Scientist: The target is a bacterial DUF1273 family protein, possibly a single domain of it: MERETTCCFTGHRPDKLPWRDDEWDPRCQALKERLTAALEEAYDKGMRHFICGMAKGADFYFCEAALALRDRRPGVTVEAALPCEEQAARWNERDRNRYFRLVAQCDYETMVQHHYDKGCMLRRDRYMVDRSAMIIAVYGGVLGGTMYTLSYAMKKGLELKILDVEVQE

The starting binder is a nanobody: QVQLVESGGGLVQPGGSLRLSCVDSRSLFSSNSVNWYRQAPGKERELVAALGFTGMTGYADSVKGRFTISRDNAKNTVYLQMRDLKPEDTAVYYCNLRLVLGPSRSPWGQGTQVTVSS

Both are numbered sequentially, without an antibody scheme. Where do they meet?

Colleague: The nanobody's CDR2 lies against the target's loop residue E85 and helical residues including A88, A89, R96 and F100. CDR3 reaches strand residues E109 and M111. The structures and outcomes here are all computed, not measured.

Scientist: The first step pairs binder mutations A50→L and L101→D. A50 in CDR2 rests on target F100, while L101 in CDR3 has no steady contact. Is the pair favourable or unfavourable for binding?

Colleague: Strongly unfavourable, by prediction, and no reliable pose emerges. Leucine may crowd target F100, or aspartate may repel target E109, but the effects can't be separated. Neither is kept.

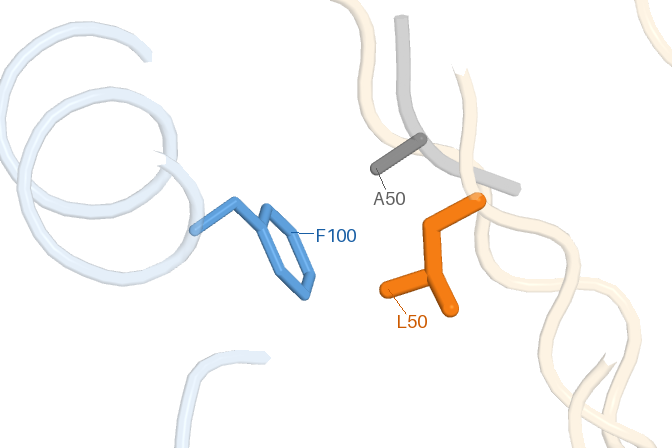
A50→L beside target F100, with the old side chain gray, the new one orange and target residues blue. Throughout, dashed lines are the polar contacts of just the one model drawn; the discussion ignores those that don't recur across predictions.

Scientist: What does L101→P alone, at that same contact-free position, do to binding?

Colleague: It sharply weakens predicted binding, again leaving the pose uncertain. Proline restricts the backbone and lacks an amide hydrogen, which may keep CDR3 from fitting the target. Leucine stays.

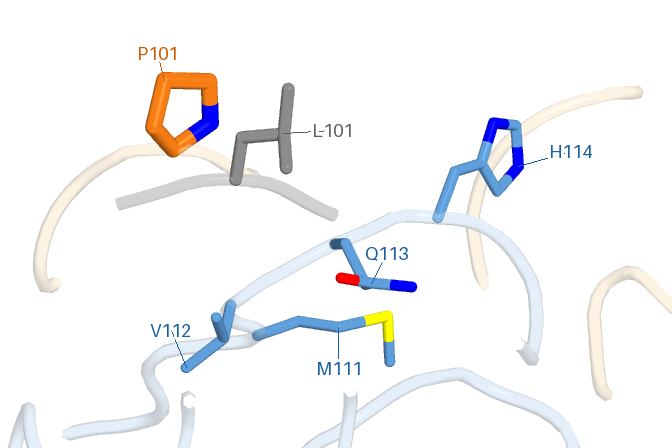
L101→P near target residues M111 to H114.

Scientist: True or false: replacing that leucine by L101→R changes binding very little.

Colleague: False; predicted binding improves greatly, making this the best design so far. Binder R101 forms a backbone-to-backbone hydrogen bond with target E109. Binder V100 also gains contact with E109, and T54 and M56 engage target E85 further. Arginine may help the loop settle, though no salt bridge from it appears.

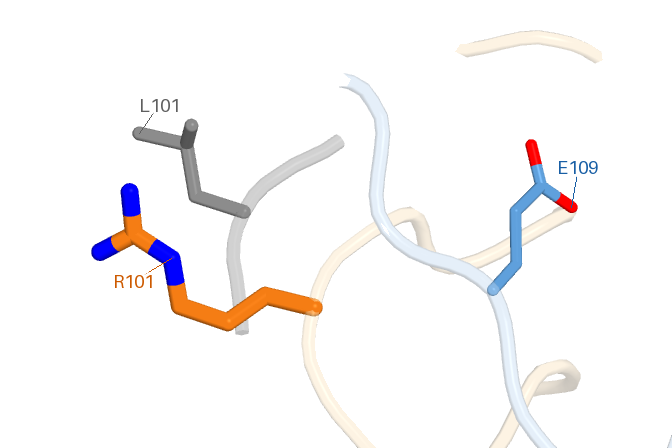
L101→R with target E109.

Scientist: Binder M56 in CDR2 nestles among target E85, A88, A89, R96 and F100. Is M56→L neutral?

Colleague: Yes, neutral in the prediction, so methionine stays. Leucine keeps all those contacts except E85, suggesting that either hydrophobic side chain can cover this patch.

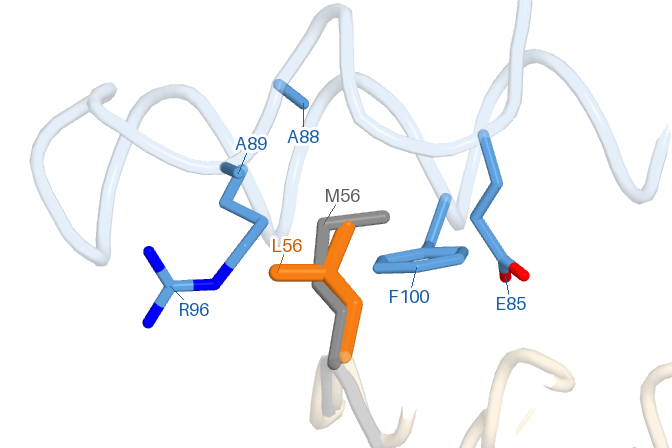
M56→L among target E85, A88, A89, R96 and F100.

Scientist: Binder T54 in CDR2 touches target E85 and hydrogen-bonds to it through both backbone and side chain. In what direction, if any, would T54→G move binding?

Colleague: Steeply downward, the prediction says, with no dependable pose. Glycine removes the hydroxyl and loosens the backbone, probably undoing the grip on E85. Threonine stays.

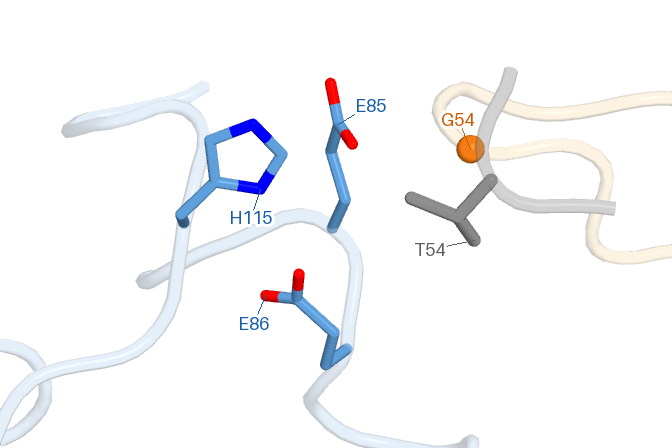
T54→G near target E85, E86 and H115.

Scientist: Binder S33 in CDR1 by now only grazes target E85. Which binds more tightly, the S33→G variant or the best design so far?

Colleague: The variant is predicted to, and it carries forward. Glycine makes no steady contact. Binder K64 gains contact with target E93, while binder R101 loses its backbone bond to E109. These changes don't clearly explain the gain.

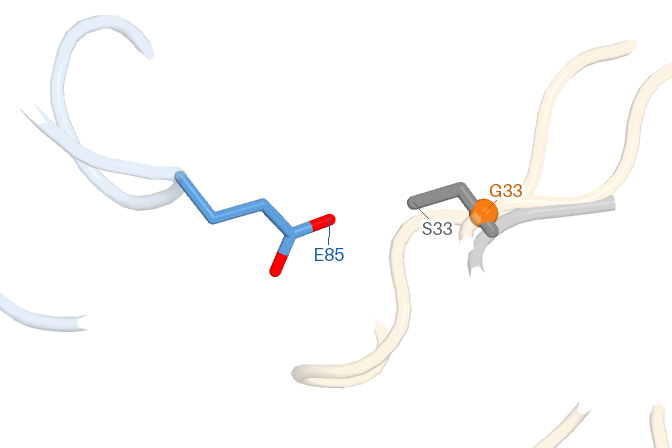
S33→G beside target E85.

Scientist: Binder S104 in CDR3 hydrogen-bonds to the backbone of target C106 and D107 and leans on Y108. Is S104→G favourable or unfavourable?

Colleague: Neither; it looks neutral in the model, and serine stays. Glycine gives up those contacts and just brushes target E109, but binder V100 gains a backbone bond with target M111, which may compensate.

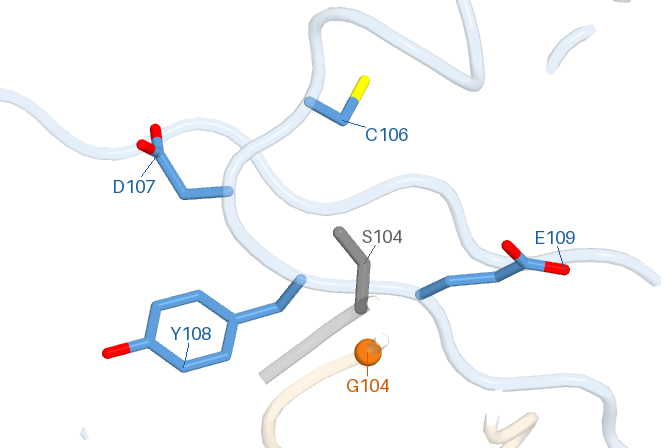
S104→G alongside target C106 to E109.

Scientist: Binder G58 in CDR2 lightly touches target N97 and F100. What does G58→V do to binding?

Colleague: It weakens predicted binding, so glycine stays. Valine presses on target R96 and the pose shifts. New contacts form elsewhere, but binder L47, A50 and F53 lose their packing on target A104, F100 and E85, respectively. The original fit probably leaves little room here.

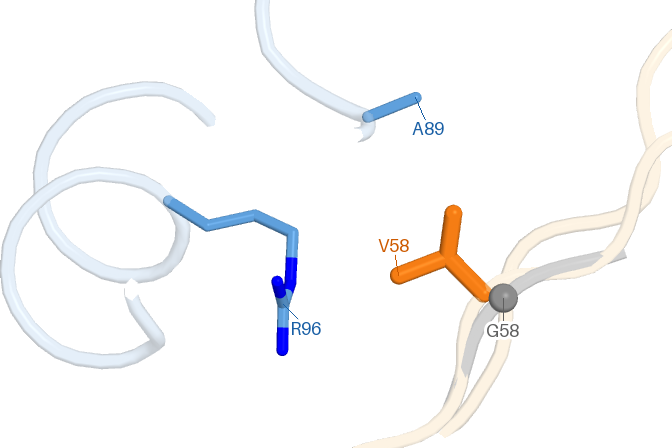
G58→V near target A89 and R96.

Scientist: Binder V100 in CDR3 rests on target M111. True or false: V100→F changes binding very little.

Colleague: False; computed binding improves, and this becomes the best design so far. The phenylalanine lies against target E109 and M111 and forms a backbone bond with M111, while binder R101 regains its bond with E109. The broader side chain likely holds the loop against the strand.

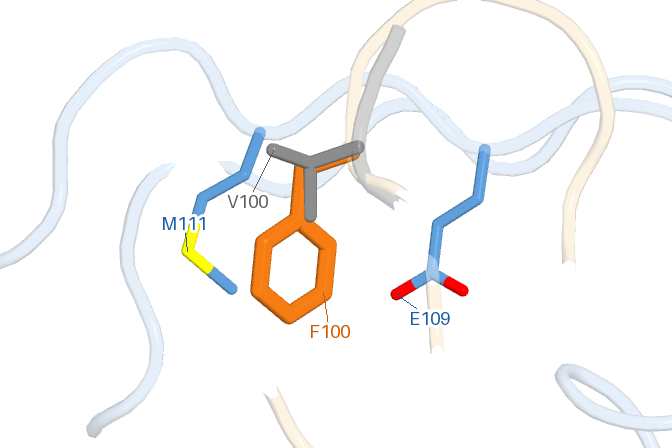
V100→F with target E109 and M111.

Scientist: Binder F53 in CDR2 contacts target E85, M111, H114 and H115, with a backbone hydrogen bond to E85. Is F53→S neutral?

Colleague: No, it's predicted to be highly detrimental and is dropped. Serine keeps the backbone bond but none of the packing. Binder T54 also loses its hydrogen bonds to E85, and binder F100 its bond to M111, so the ring seems to brace both loops.

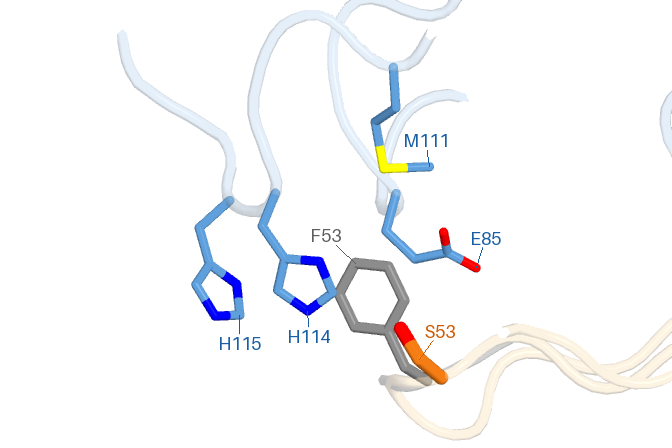
F53→S near target E85, M111, H114 and H115.

Scientist: The next step combines R101→N and P103→K in the binder's CDR3. R101 has its backbone bond to target E109, and P103 sits against target Y108. Which way, if any, does binding move?

Colleague: Upward, as modelled, and both carry forward. Asparagine keeps the E109 bond, so that bond doesn't require arginine. Lysine hardly reaches Y108, and binder F100 loses its backbone bond to M111. The contacts don't account for the gain, and neither mutation can be credited alone.

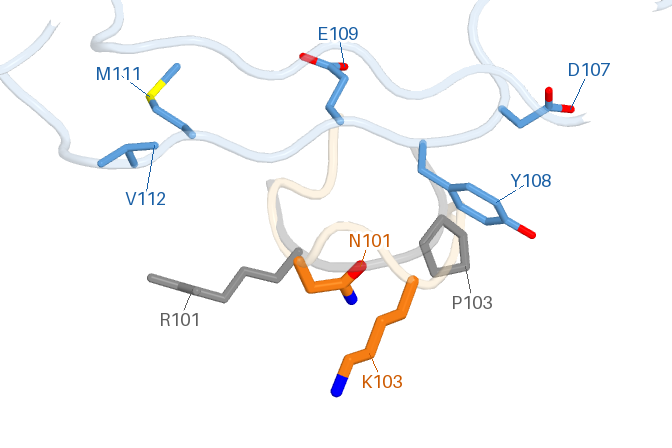
R101→N and P103→K near target D107, Y108, E109, M111 and V112.

Scientist: Binder F53 now contacts target E85, M111 and H114, still with its backbone bond to E85. Which binds more tightly, the F53→W variant or the best design so far?

Colleague: The best design so far is expected to, and it stays. Tryptophan retains the E85 and M111 contacts but loses H114, and binder G102 loses a backbone bond with target E109. With serine also poorer, the site seems to suit phenylalanine's size and shape.

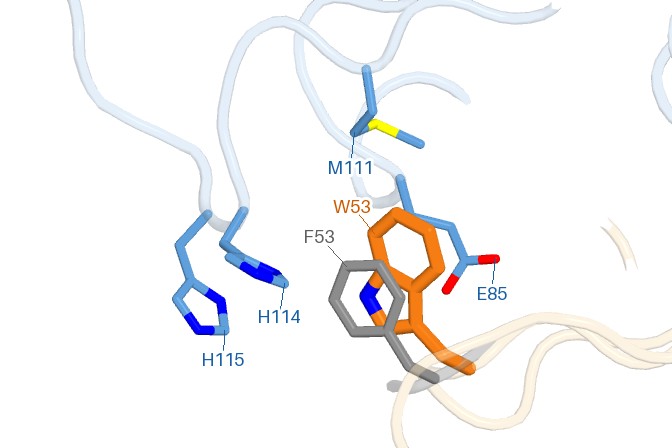
F53→W near target E85, M111, H114 and H115.

Scientist: Binder G52 in CDR2 just skims target E85. Is G52→T favourable or unfavourable?

Colleague: Very unfavourable in the prediction, so glycine stays. Threonine packs against target E85 and F100, but binder F53 loses contact with target M111. The added bulk may push that ring out of place.

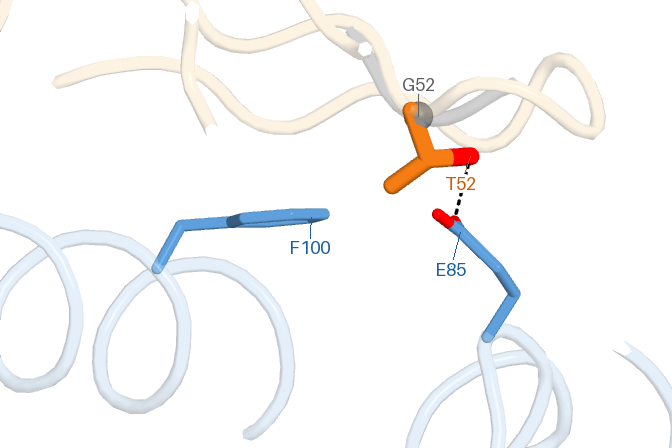
G52→T beside target E85 and F100.

Scientist: Binder L99 in CDR3 has only a glancing contact with target E109. What does L99→V do?

Colleague: Nothing notable; predicted binding holds steady, and leucine stays. Valine is just as peripheral. Binder N101 gains contact with target T110 while binder G102 loses its E109 bond, perhaps an even trade.

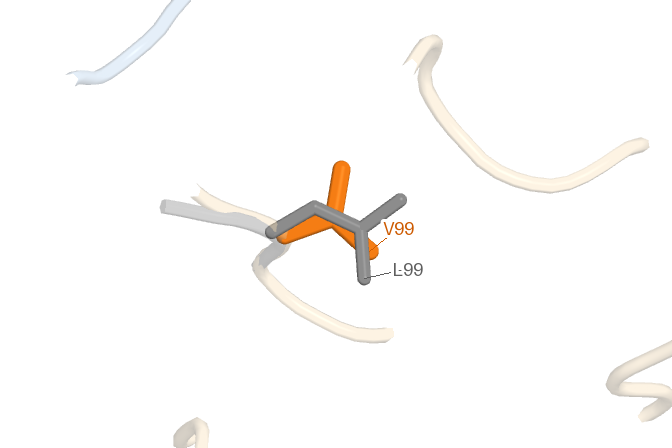
L99→V in the binder, with no target residue close enough to be drawn.

Scientist: Binder F100 lies on target E109 and M111. True or false: reverting it by F100→V changes binding very little.

Colleague: False; predicted binding deteriorates, so phenylalanine stays. Valine loses M111 and scarcely meets E109, though binder R98 gains packing on E109. This supports the idea that the ring's larger surface matters.

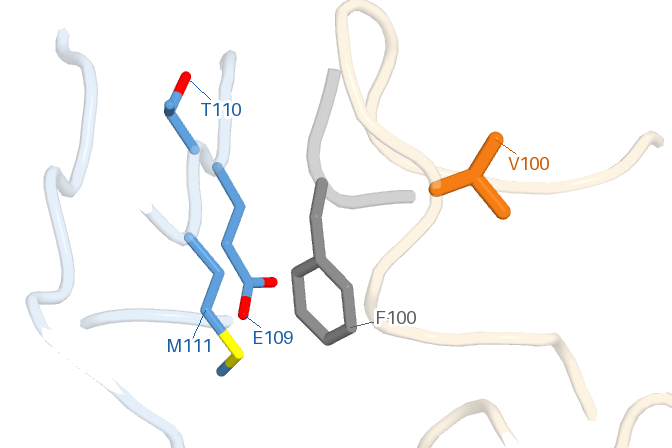
F100→V near target E109, T110 and M111.

Scientist: Which design is best overall?

Colleague: The one carrying S33→G, V100→F, L101→N (by way of arginine) and P103→K. It is predicted to bind far better than the start, with a confidently modelled interface.

Its sequence is: QVQLVESGGGLVQPGGSLRLSCVDSRSLFSSNGVNWYRQAPGKERELVAALGFTGMTGYADSVKGRFTISRDNAKNTVYLQMRDLKPEDTAVYYCNLRLFNGKSRSPWGQGTQVTVSS

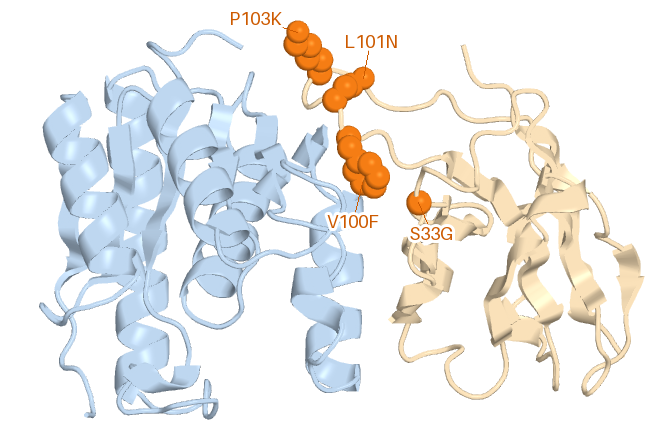
The final complex, with the target pale blue, the binder pale orange and side chains that differ from the start as orange spheres.

Scientist: So what does this target want from a binder?

Colleague: Around target E85, the predictions favour phenylalanine at binder position 53 and a hydrogen-bonding threonine at 54. On the helical patch, they accept methionine or leucine at 56. Binder L47 and A50 also rest on target F100, and T57 and Y59 hydrogen-bond to target R96 and N97, though none of these four is tested alone.

Along the target's strand, they favour phenylalanine at binder position 100, covering E109 and M111. Target E109 also takes backbone bonds from binder 101 and 102 and a salt bridge from binder R98. Arginine suits 101, as does asparagine together with lysine at 103.

Elsewhere in the binder, they prefer glycine to serine at 33 and tolerate the changes tried at 99 and 104. They disfavour branched side chains in place of the glycines at 52 and 58, serine or tryptophan at 53, glycine at 54 and proline at 101.